# Editing a nanobody against a fumarylacetoacetase-like protein

The starting design is a 117-residue nanobody (VHH) set against a fumarylacetoacetase-like C-terminal domain-containing protein from Sphaerotilaceae. All structures and outcomes here come from a structural model and are plausible but untested predictions. Residues are numbered sequentially along each chain, not by an antibody scheme.

Target sequence: MTNTPSSSPADLGAALAEAWTTDALLDDSAWSLPGEAAAYVAQAELAKRLDWLSPGRVQFWKCGGSSREGALGSSPLPPQRAREVRGLRNGGDFSDVTLVGAEAEIALRLGQDVTPEMAAALVPGQAEHLIDAMCVAVEWLGSRWQRGLAADNHLRLADAQTHGALALGPWQAWKPGHDWANQPCELIVEGQTPMGGLGGHGLNDPAWVVAGWLQIATRGGLTVPAGSVVTTGSWRVATKLAKGATVTARYEGLGELVVRC

Starting nanobody: QVQLQESGGGLVQAGGSLRLSCAASGSTFSINSMGWYRQAPGKQRELVAVIKDTSTYYADSVKGRFTISRDNAKNTVYLQMDSLRPEDTAVYYCNALDKYDPEANYWGQGTQVTVSS

Co-folded model of the target and the binder:
């Protein structure tokens, strides 16, 4: 049928890999995925083609969810777009990347190698002992779709869940027993009103994702190395960004991260 | 949609007190936390106090002088401001965040507080 969208997950993964390297935008009306499983097949093909998950190299991921009863959503992330930020002139200027939004998040760092066998034994909510560090993070949103954030959910999931880039603040020791549900958090975009409040993490604890994340990340049969990073889902989201604006993610008592789009 | 309306601002002498109110209407079930920001002339809007259920947070500049509370039956939060200082002079804005939509950010129109020396 001449105007039927392509539904091949492998073909979509290849198209996304090309769009990621060329900065081209894909026509989202030309594609249709039958479901979430197909989106993850396309996402895995994208990551494979761009070598995001080379054996023995630390990995970067996003993983989160809206409830502890639901499934986690995840994607591997490009290592070359994860940056340690020590100031706007020291890693904090992302004006070289096309971005469509910003998310305040907490990122976690794995403190030991985790094999597929170790991951299979993990219990949800009982894997924080594997984490040695955390930081304030900003996940920048990006899209390879012409309709950006308005593209179909499965197409966005295939596109690394709308990932653009990852800004990582200074690492600090993981804080067992921290009251995340009541953590003060602000996201401040220059020229806009702040988004503040207490809590806002969908699972009320960034470390909730660790067991499920590692079970997902080891499905390929490879060990996830110590030093690998997961950003654990948004607390605040801003999708109206003026070029050159600064964005601040502030977690009272934990630190703040200032970046520029 | 959530709508917020502040009241209770005014002129007060240093050392005095005021009580601000913020009434929420609309989809109030979806509110995660409510709080107060303030903005003095020429400065950025800054967080003053937040309440979520029974948990509270206060900026260091107001800790011990201001108290936030909530009346769930009226969908209203209050900011009791005691021992007011001239540097507390600002427009005070009520703010609410949505429990389900991390992009939603609700604001009132603001109420002026002026503290004379």
């Amino acid at each position: 049928m001449t105007n039927t969208p392509s539904s091949s997950p492998a073909d979509l993964g290849a198209a996304l890999a090309e769009a990621w390297t060329t900065d081209a935008l894909l026509d989202d009306s030309a594609w249709s995925l039958p479901g979430e499983a197909a989106a993850y097949v396309a996402q895995a093909e994208l990551a494979k083609r761009l070598d995001w998950l080379s054996p023995g190299r630390v990995q970067f991921w996003k993983c989160g969810g809206s409830s502890r009863e639901g499934a986690l959503g995840s994607s591997p992330l490009p290592p070359q777009r994860a940056r340690e930020v020590r100031g706007l002139r020291n890693g904090g200027d992302f004006s070289d990347v096309t971005l469509v939004g910003a998310e305040a998040e907490i990122a976690l760092r794995l403190g030991q190698d985790v094999t597929p066998e170790m991951a299979a034994a993990l219990v949800p909510g009982q894997a924080e002992h594997l984490i040695d560090a955390m930081c304030v993070a900003v996940e920048w949103l990006g899209s390879r779709w012409q309709r950006g954030l308005a593209a179909d959910n499965h197409l966005r999931l295939a596109d690394a869940q709308t990932h653009g880039a990852l800004a990582l603040g200074p690492w600090q020791a993981w804080k067992p027993g921290h009251d995340w549900a009541n953590q003060p958090c602000e996201l401040i975009v220059e020229g806009q009103t702040p988004m503040g409040g207490l809590g806002g993490h969908g699972l009320n604890d960034p470390a909730w994702v660790v067991a499920g994340w590692l079970q997902i990340a080891t499905r390929g049969g490879l060990t996830v190395p110590a030093g690998s990073v997961v950003t654990t889902g948004s607390w605040r989201v801003a999708t109206k960004l003026a070029k050159g604006a600064t964005v601040t993610a502030r977690y009272e008592g934990l630190g703040e991260l200032v970046v520029r789009c | 949609q959530v709508q917020l309306q502040e009241s209770g601002g005014g002129l007060v002498q240093a050392g005095g007190s005021l009580r601000l109110s913020c009434a929420a209407s609309g989809s109030t079930f979806s509110i995660n936390s409510m709080g107060w920001y303030r903005q003095a002339p020429g400065k950025q809007r800054e967080l003053v106090a937040v309440i979520k259920d029974t948990s509270t947070y206060y900026a260091d500049s107001v800790k011990g002088r201001f108290t936030i509370s909530r009346d769930n039956a009226k969908n209203t939060v209050y900011l009791q401001m005691d021992s007011l200082r001239p540097e507390d002079t600002a427009v005070y804005y009520c703010n609410a965040l949505d429990k389900y939509d991390p992009e939603a950010n609700y604001w009132g129109q603001g109420t002026q507080v002026t503290v004379s020396s």

The nanobody lies across the target strand running from M195 to L198. On one side, its CDR2 reaches target A181, N182, P184 and E252. On the other, its CDR3 meets target R236, V237 and T239, while CDR1 touches the backbone of target L198. The framework takes part too: binder Y37, R45, L47 and W107 together cover target E186, T193 and P194.

Each step edits the running best and is compared with it. Edited positions always belong to the binder.

## 1. N32S

N32, in CDR1, hydrogen-bonds to the backbone of target L198. With serine in its place, predicted binding is about the same, and the starting design remains the running best.

S32 makes no steady contact with the target, probably because it is too short. The asparagine's hydrogen bond therefore appears dispensable.

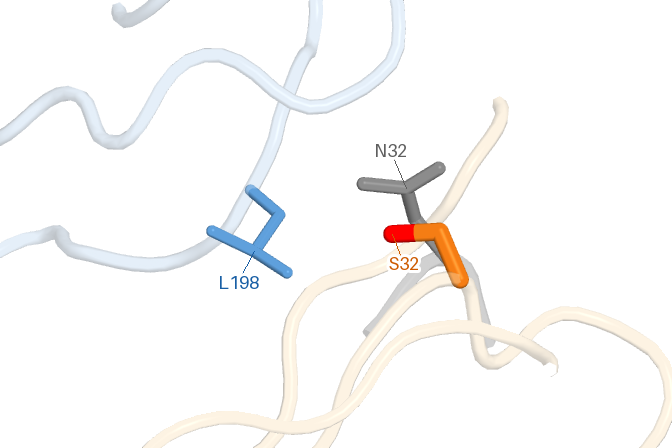
N32S is shown near target L198, with the old side chain in gray, the new one in orange and target residues in blue. Each close-up shows one of several predicted models, with close polar atoms joined by dashes; the text counts only contacts that most of the models share.

## 2. P102V

P102, in CDR3, packs against target V237 and shares a backbone-to-backbone hydrogen bond with it. Predicted affinity decreases sharply with valine, and the edit is dropped.

V102 only grazes V237, the backbone bond is gone, and neighboring binder E103 stops packing against target T239. Valine branches close to the main chain and may disfavor the loop shape that pairs with this target strand.

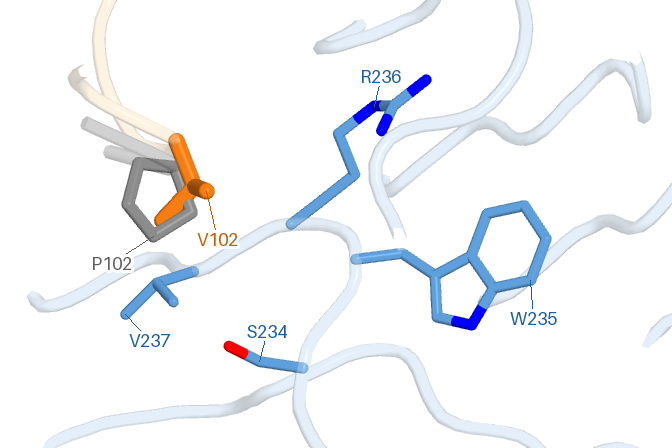
P102V is shown with target S234, W235, R236 and V237.

## 3. Y57W

Y57, in CDR2, rests against target P184 and E252. Tryptophan makes predicted binding stronger, and Y57W enters the running best.

W57 touches the same residues, and binder E103 gains a hydrogen bond to the backbone of target T239. Aromatic faces stack well on proline rings, so the broader indole probably covers P184 and the hydrocarbon part of E252 more fully.

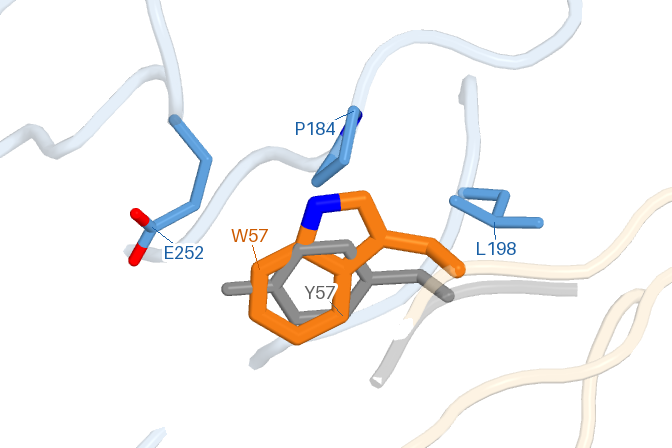
Y57W is shown with target P184, L198 and E252.

## 4. S55Y and N95A

S55, in CDR2, packs against target N182 and hydrogen-bonds to it, while N95, in CDR3, only brushes target G196. With both edits, predicted binding is much weaker, and neither is kept.

The model cannot place this variant with confidence, so there are no new contacts to read. Tyrosine may be too bulky beside N182, but the loss of the asparagine could also matter.

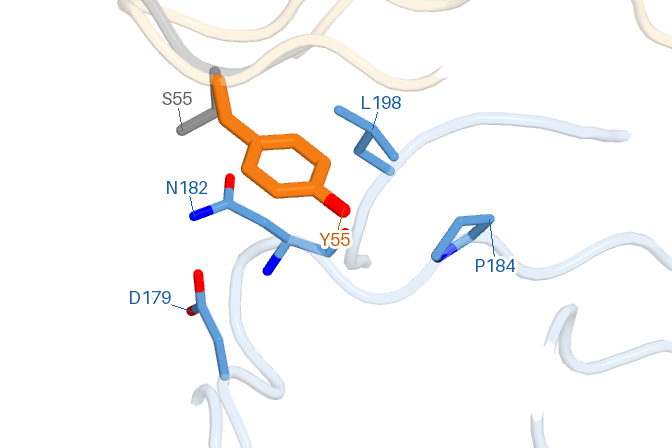
S55Y is shown with target D179, N182, P184 and L198, the variant laid onto the earlier design's pose.

## 5. V50E

V50, in CDR2, sits against target G197 and L198. Glutamate brings a large decrease in predicted affinity, so valine stays.

No reliable pose emerges. The likely cause is a charge forced against a nonpolar patch, where the carboxylate would shed its water with little to compensate.

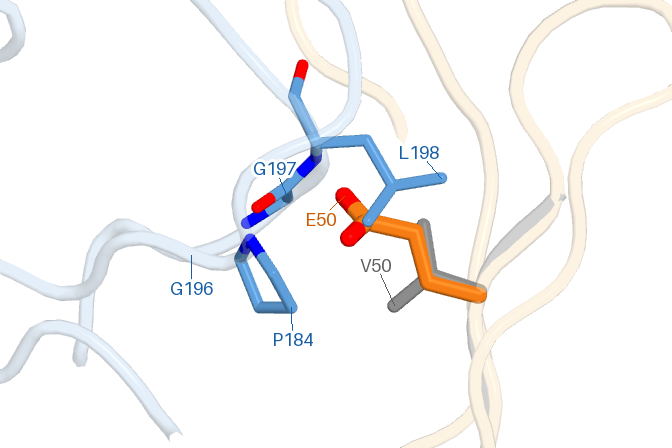
V50E is shown with target P184, G196, G197 and L198, the variant laid onto the earlier design's pose.

## 6. L97Y and N105S

Both positions lie in CDR3. L97 packs against target G196, G197 and R236, and N105 lies on target M195 while hydrogen-bonding to the backbone of P194. Predicted binding is weaker for the pair, which is set aside.

Y97 still touches G196 and R236, and forms hydrogen bonds to R236 and the backbone of target W235. S105, however, hardly reaches the target, and binder N32, Y37 and E103 lose bonds to the target backbone. The tyrosine may displace its neighbors, or the serine may leave a gap; this step cannot separate the two.

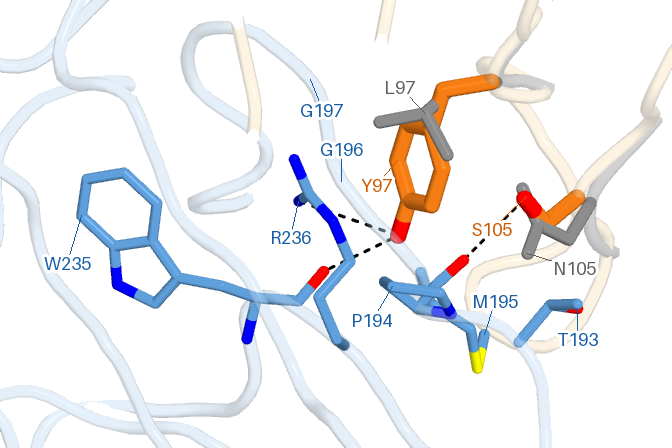
L97Y and N105S are shown with target T193 through G197, W235 and R236.

## 7. K52V and E103S

K52, in CDR2, lies along target L198 and hydrogen-bonds to the backbone of A181. E103, in CDR3, packs against target V237 and T239 and bonds to both the side chain and backbone of T239. Predicted affinity decreases, and the running best is unchanged.

The nanobody adopts a different pose, with V52 against target L149 and A150 and S103 in faint contact with target E36. Removing polar contacts on both flanks at once may leave the original site too poorly defined.

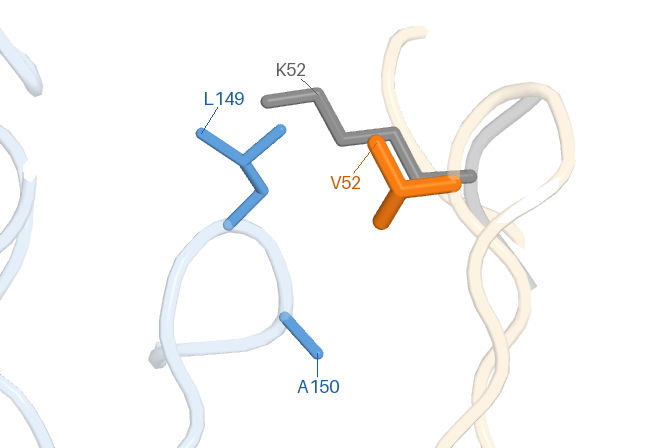
K52V is shown with target L149 and A150, the old binder laid onto the new pose.

## 8. S55L

This step changes only S55, the partner of target N182. Predicted binding is far weaker with leucine, and serine is retained.

L55 leans on target A181 and has no side-chain hydroxyl to offer N182. Binder N32, K52 and P102 also lose their hydrogen bonds to the target backbone, suggesting that the whole interface shifts. In line with step 4, this position seems to need a small polar residue.

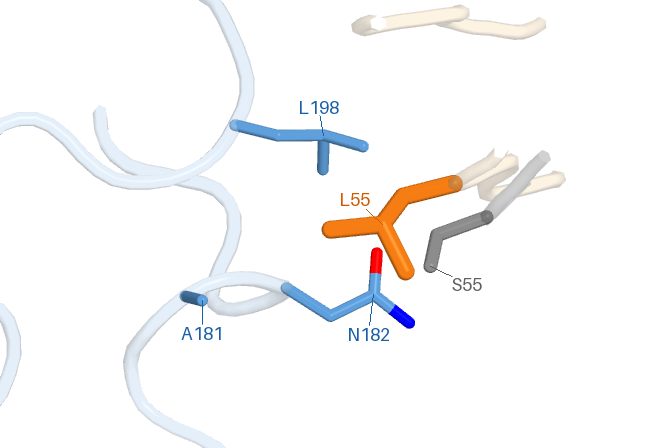
S55L is shown with target A181, N182 and L198.

## 9. N32W and L97N

These edits replace N32, bonded to the backbone of target L198, and L97, which covers target G196, G197 and R236. Predicted affinity is essentially unchanged, and the pair is not adopted.

W32 lies on target G199 and G200. N97 hydrogen-bonds to the backbone of G196, while binder Y37 loses its own bond there. Gains and losses may cancel, or both positions may simply tolerate these substitutions.

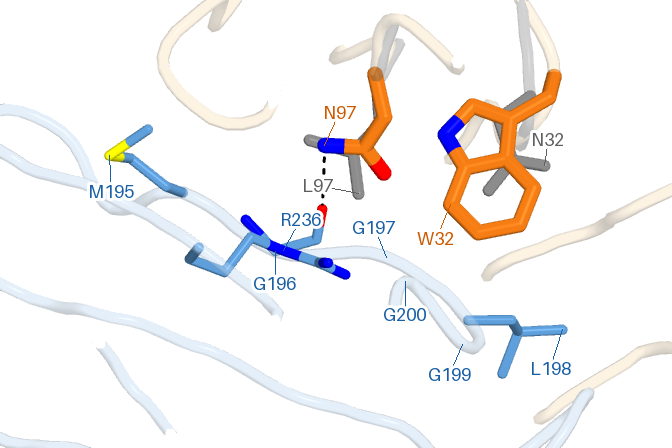
L97N and N32W are shown with target M195 through G200 and R236.

## 10. W57N and E103V

W57 rests on target P184 and E252, and E103 contacts target V237 and T239. Together, the edits make predicted binding much weaker, and both are discarded.

The model settles on no dependable pose. Asparagine lacks the broad ring favored in step 3, and valine cannot make the glutamate's hydrogen bonds, so either edit could contribute.

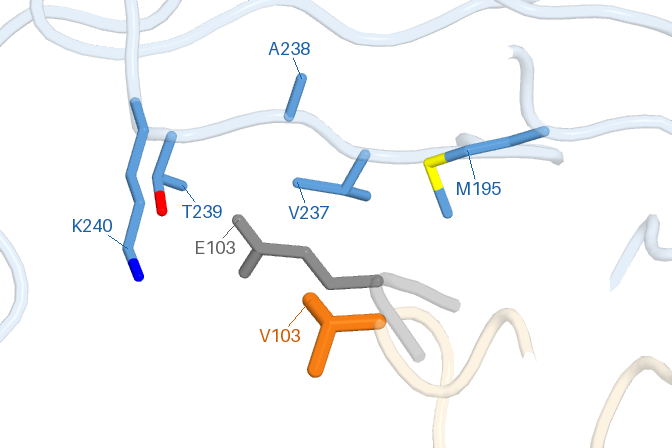
E103V is shown with target M195 and V237 through K240, the variant laid onto the earlier design's pose.

## 11. P102K and N105Q

P102 pairs with the backbone of target V237, and N105 contacts target P194 and M195. Predicted affinity increases, and both edits join Y57W in the running best.

K102 preserves the backbone pairing, packs along target W235, R236 and V237, and hydrogen-bonds to the backbone of G200. Q105 stays on M195 but gives up the bond to P194, and binder Y37 and R45 gain contact with target T193. Unlike valine, the long, unbranched lysine seems able to add surface without spoiling the loop, although the gain cannot be assigned to either edit alone.

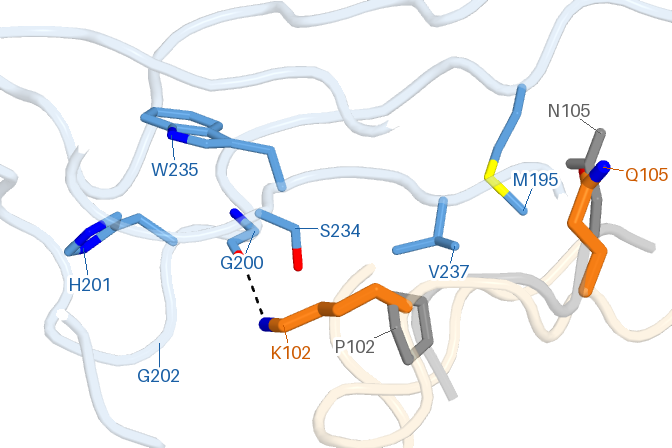
P102K and N105Q are shown with target M195, G200, H201, G202, S234, W235 and V237.

## 12. L97D

In the running best, L97 now packs against target M195 and R236. Predicted binding is stronger with aspartate, and L97D is carried forward.

D97 sits on target G196 and forms a salt bridge with R236. Binder S33 gains a hydrogen bond to the backbone of target L198, and binder Y37 regains one to target E186 that was lost in step 11. Charge pairing is the likely benefit, since leucine, tyrosine and asparagine cannot offer the arginine an opposite charge.

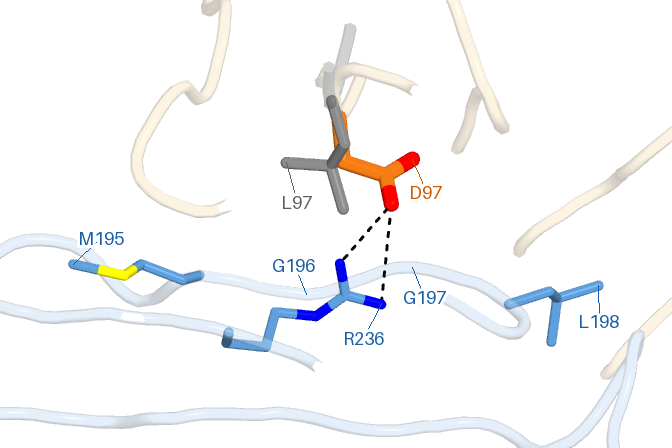
L97D is shown with target M195 through L198 and R236.

## 13. E103A

E103 now touches target M195, V237, A238 and T239, keeping its hydrogen bonds to T239. Alanine leaves predicted affinity at about the same level, and the running best keeps the glutamate.

A103 makes only glancing contact with M195 and V237, so the contacts do not explain the result. The glutamate's bonds may do little more than repay the cost of removing its water. This casts suspicion on K52V and W57N in steps 7 and 10, though the background and substitutions there differ.

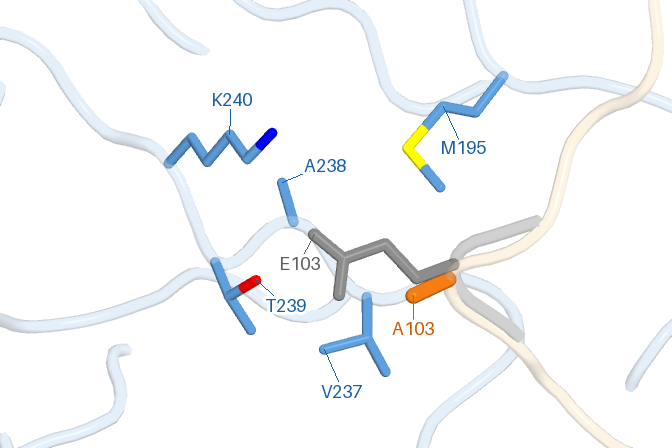
E103A is shown with target M195 and V237 through K240.

## 14. S33N

S33, in CDR1, hydrogen-bonds to the backbone of target L198. With asparagine, predicted affinity decreases, so the serine remains.

N33 keeps that bond and adds packing on target G197. However, binder N32 loses its bond to L198, and binder Y37 trades its bond to target E186 for one to the backbone of G196. The larger side chain may nudge the nanobody out of its preferred position.

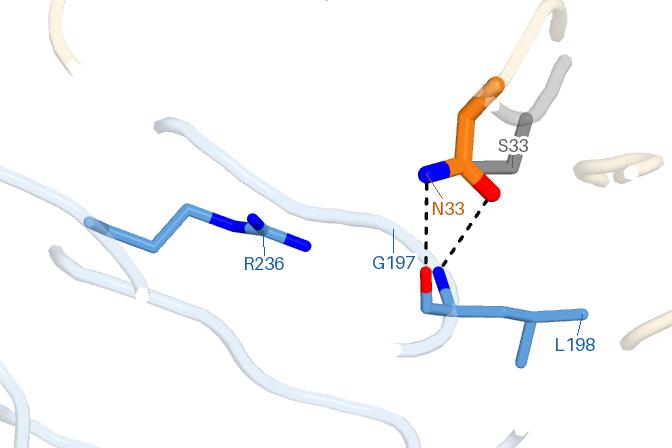
S33N is shown with target G197, L198 and R236.

## 15. S33D and W57M

S33 bonds to the backbone of target L198, and W57 covers target P184 and E252. Predicted binding becomes far weaker, and neither edit is kept.

D33 retains the backbone bond, while M57 touches P184 and L198 but no longer E252. Binder Y37 and R45 lose contact with target P194, and Y37 also loses its bond to E186. Crowding or charge at position 33 and the missing ring at 57 are both plausible causes.

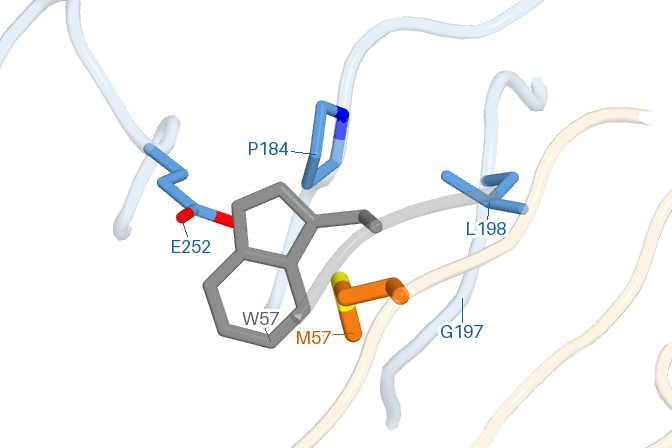
W57M is shown with target P184, G197, L198 and E252.

## The final design

The overall best is the design from step 12, carrying Y57W, L97D, P102K and N105Q. Its predicted binding is much stronger than that of the starting design, and the model is confident in its interface.

Final nanobody: QVQLQESGGGLVQAGGSLRLSCAASGSTFSINSMGWYRQAPGKQRELVAVIKDTSTWYADSVKGRFTISRDNAKNTVYLQMDSLRPEDTAVYYCNADDKYDKEAQYWGQGTQVTVSS

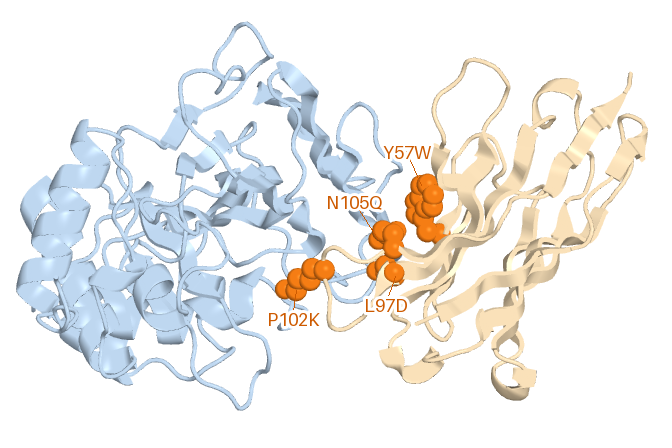
The final complex is shown with the target in pale blue, the binder in pale orange and the side chains that differ from the start as orange spheres.

## What the target wants

In CDR2, the predictions favor a nonpolar residue at binder position 50 against target G197 and L198, a small polar one at 55 beside target N182, and a broad aromatic ring at 57 over target P184 and E252. Binder K52 is probably worth keeping, though it is never edited alone.

In CDR3, they favor an acid at 97 facing target R236 and a residue at 102 that preserves backbone pairing with target V237. Lysine at 102 and glutamine at 105, on target M195, are supported as a pair. In CDR1, a small serine at 33 suits the backbone of target L198. The framework contacts around target E186, T193 and P194 remain in the final design but are not tested directly.

Binder positions 32 and 103 appear tolerant despite their hydrogen bonds. The predictions argue against a negative charge at 50, bulk at 55, valine at 102 and enlarging 33, and, less directly, against giving up the ring at 57.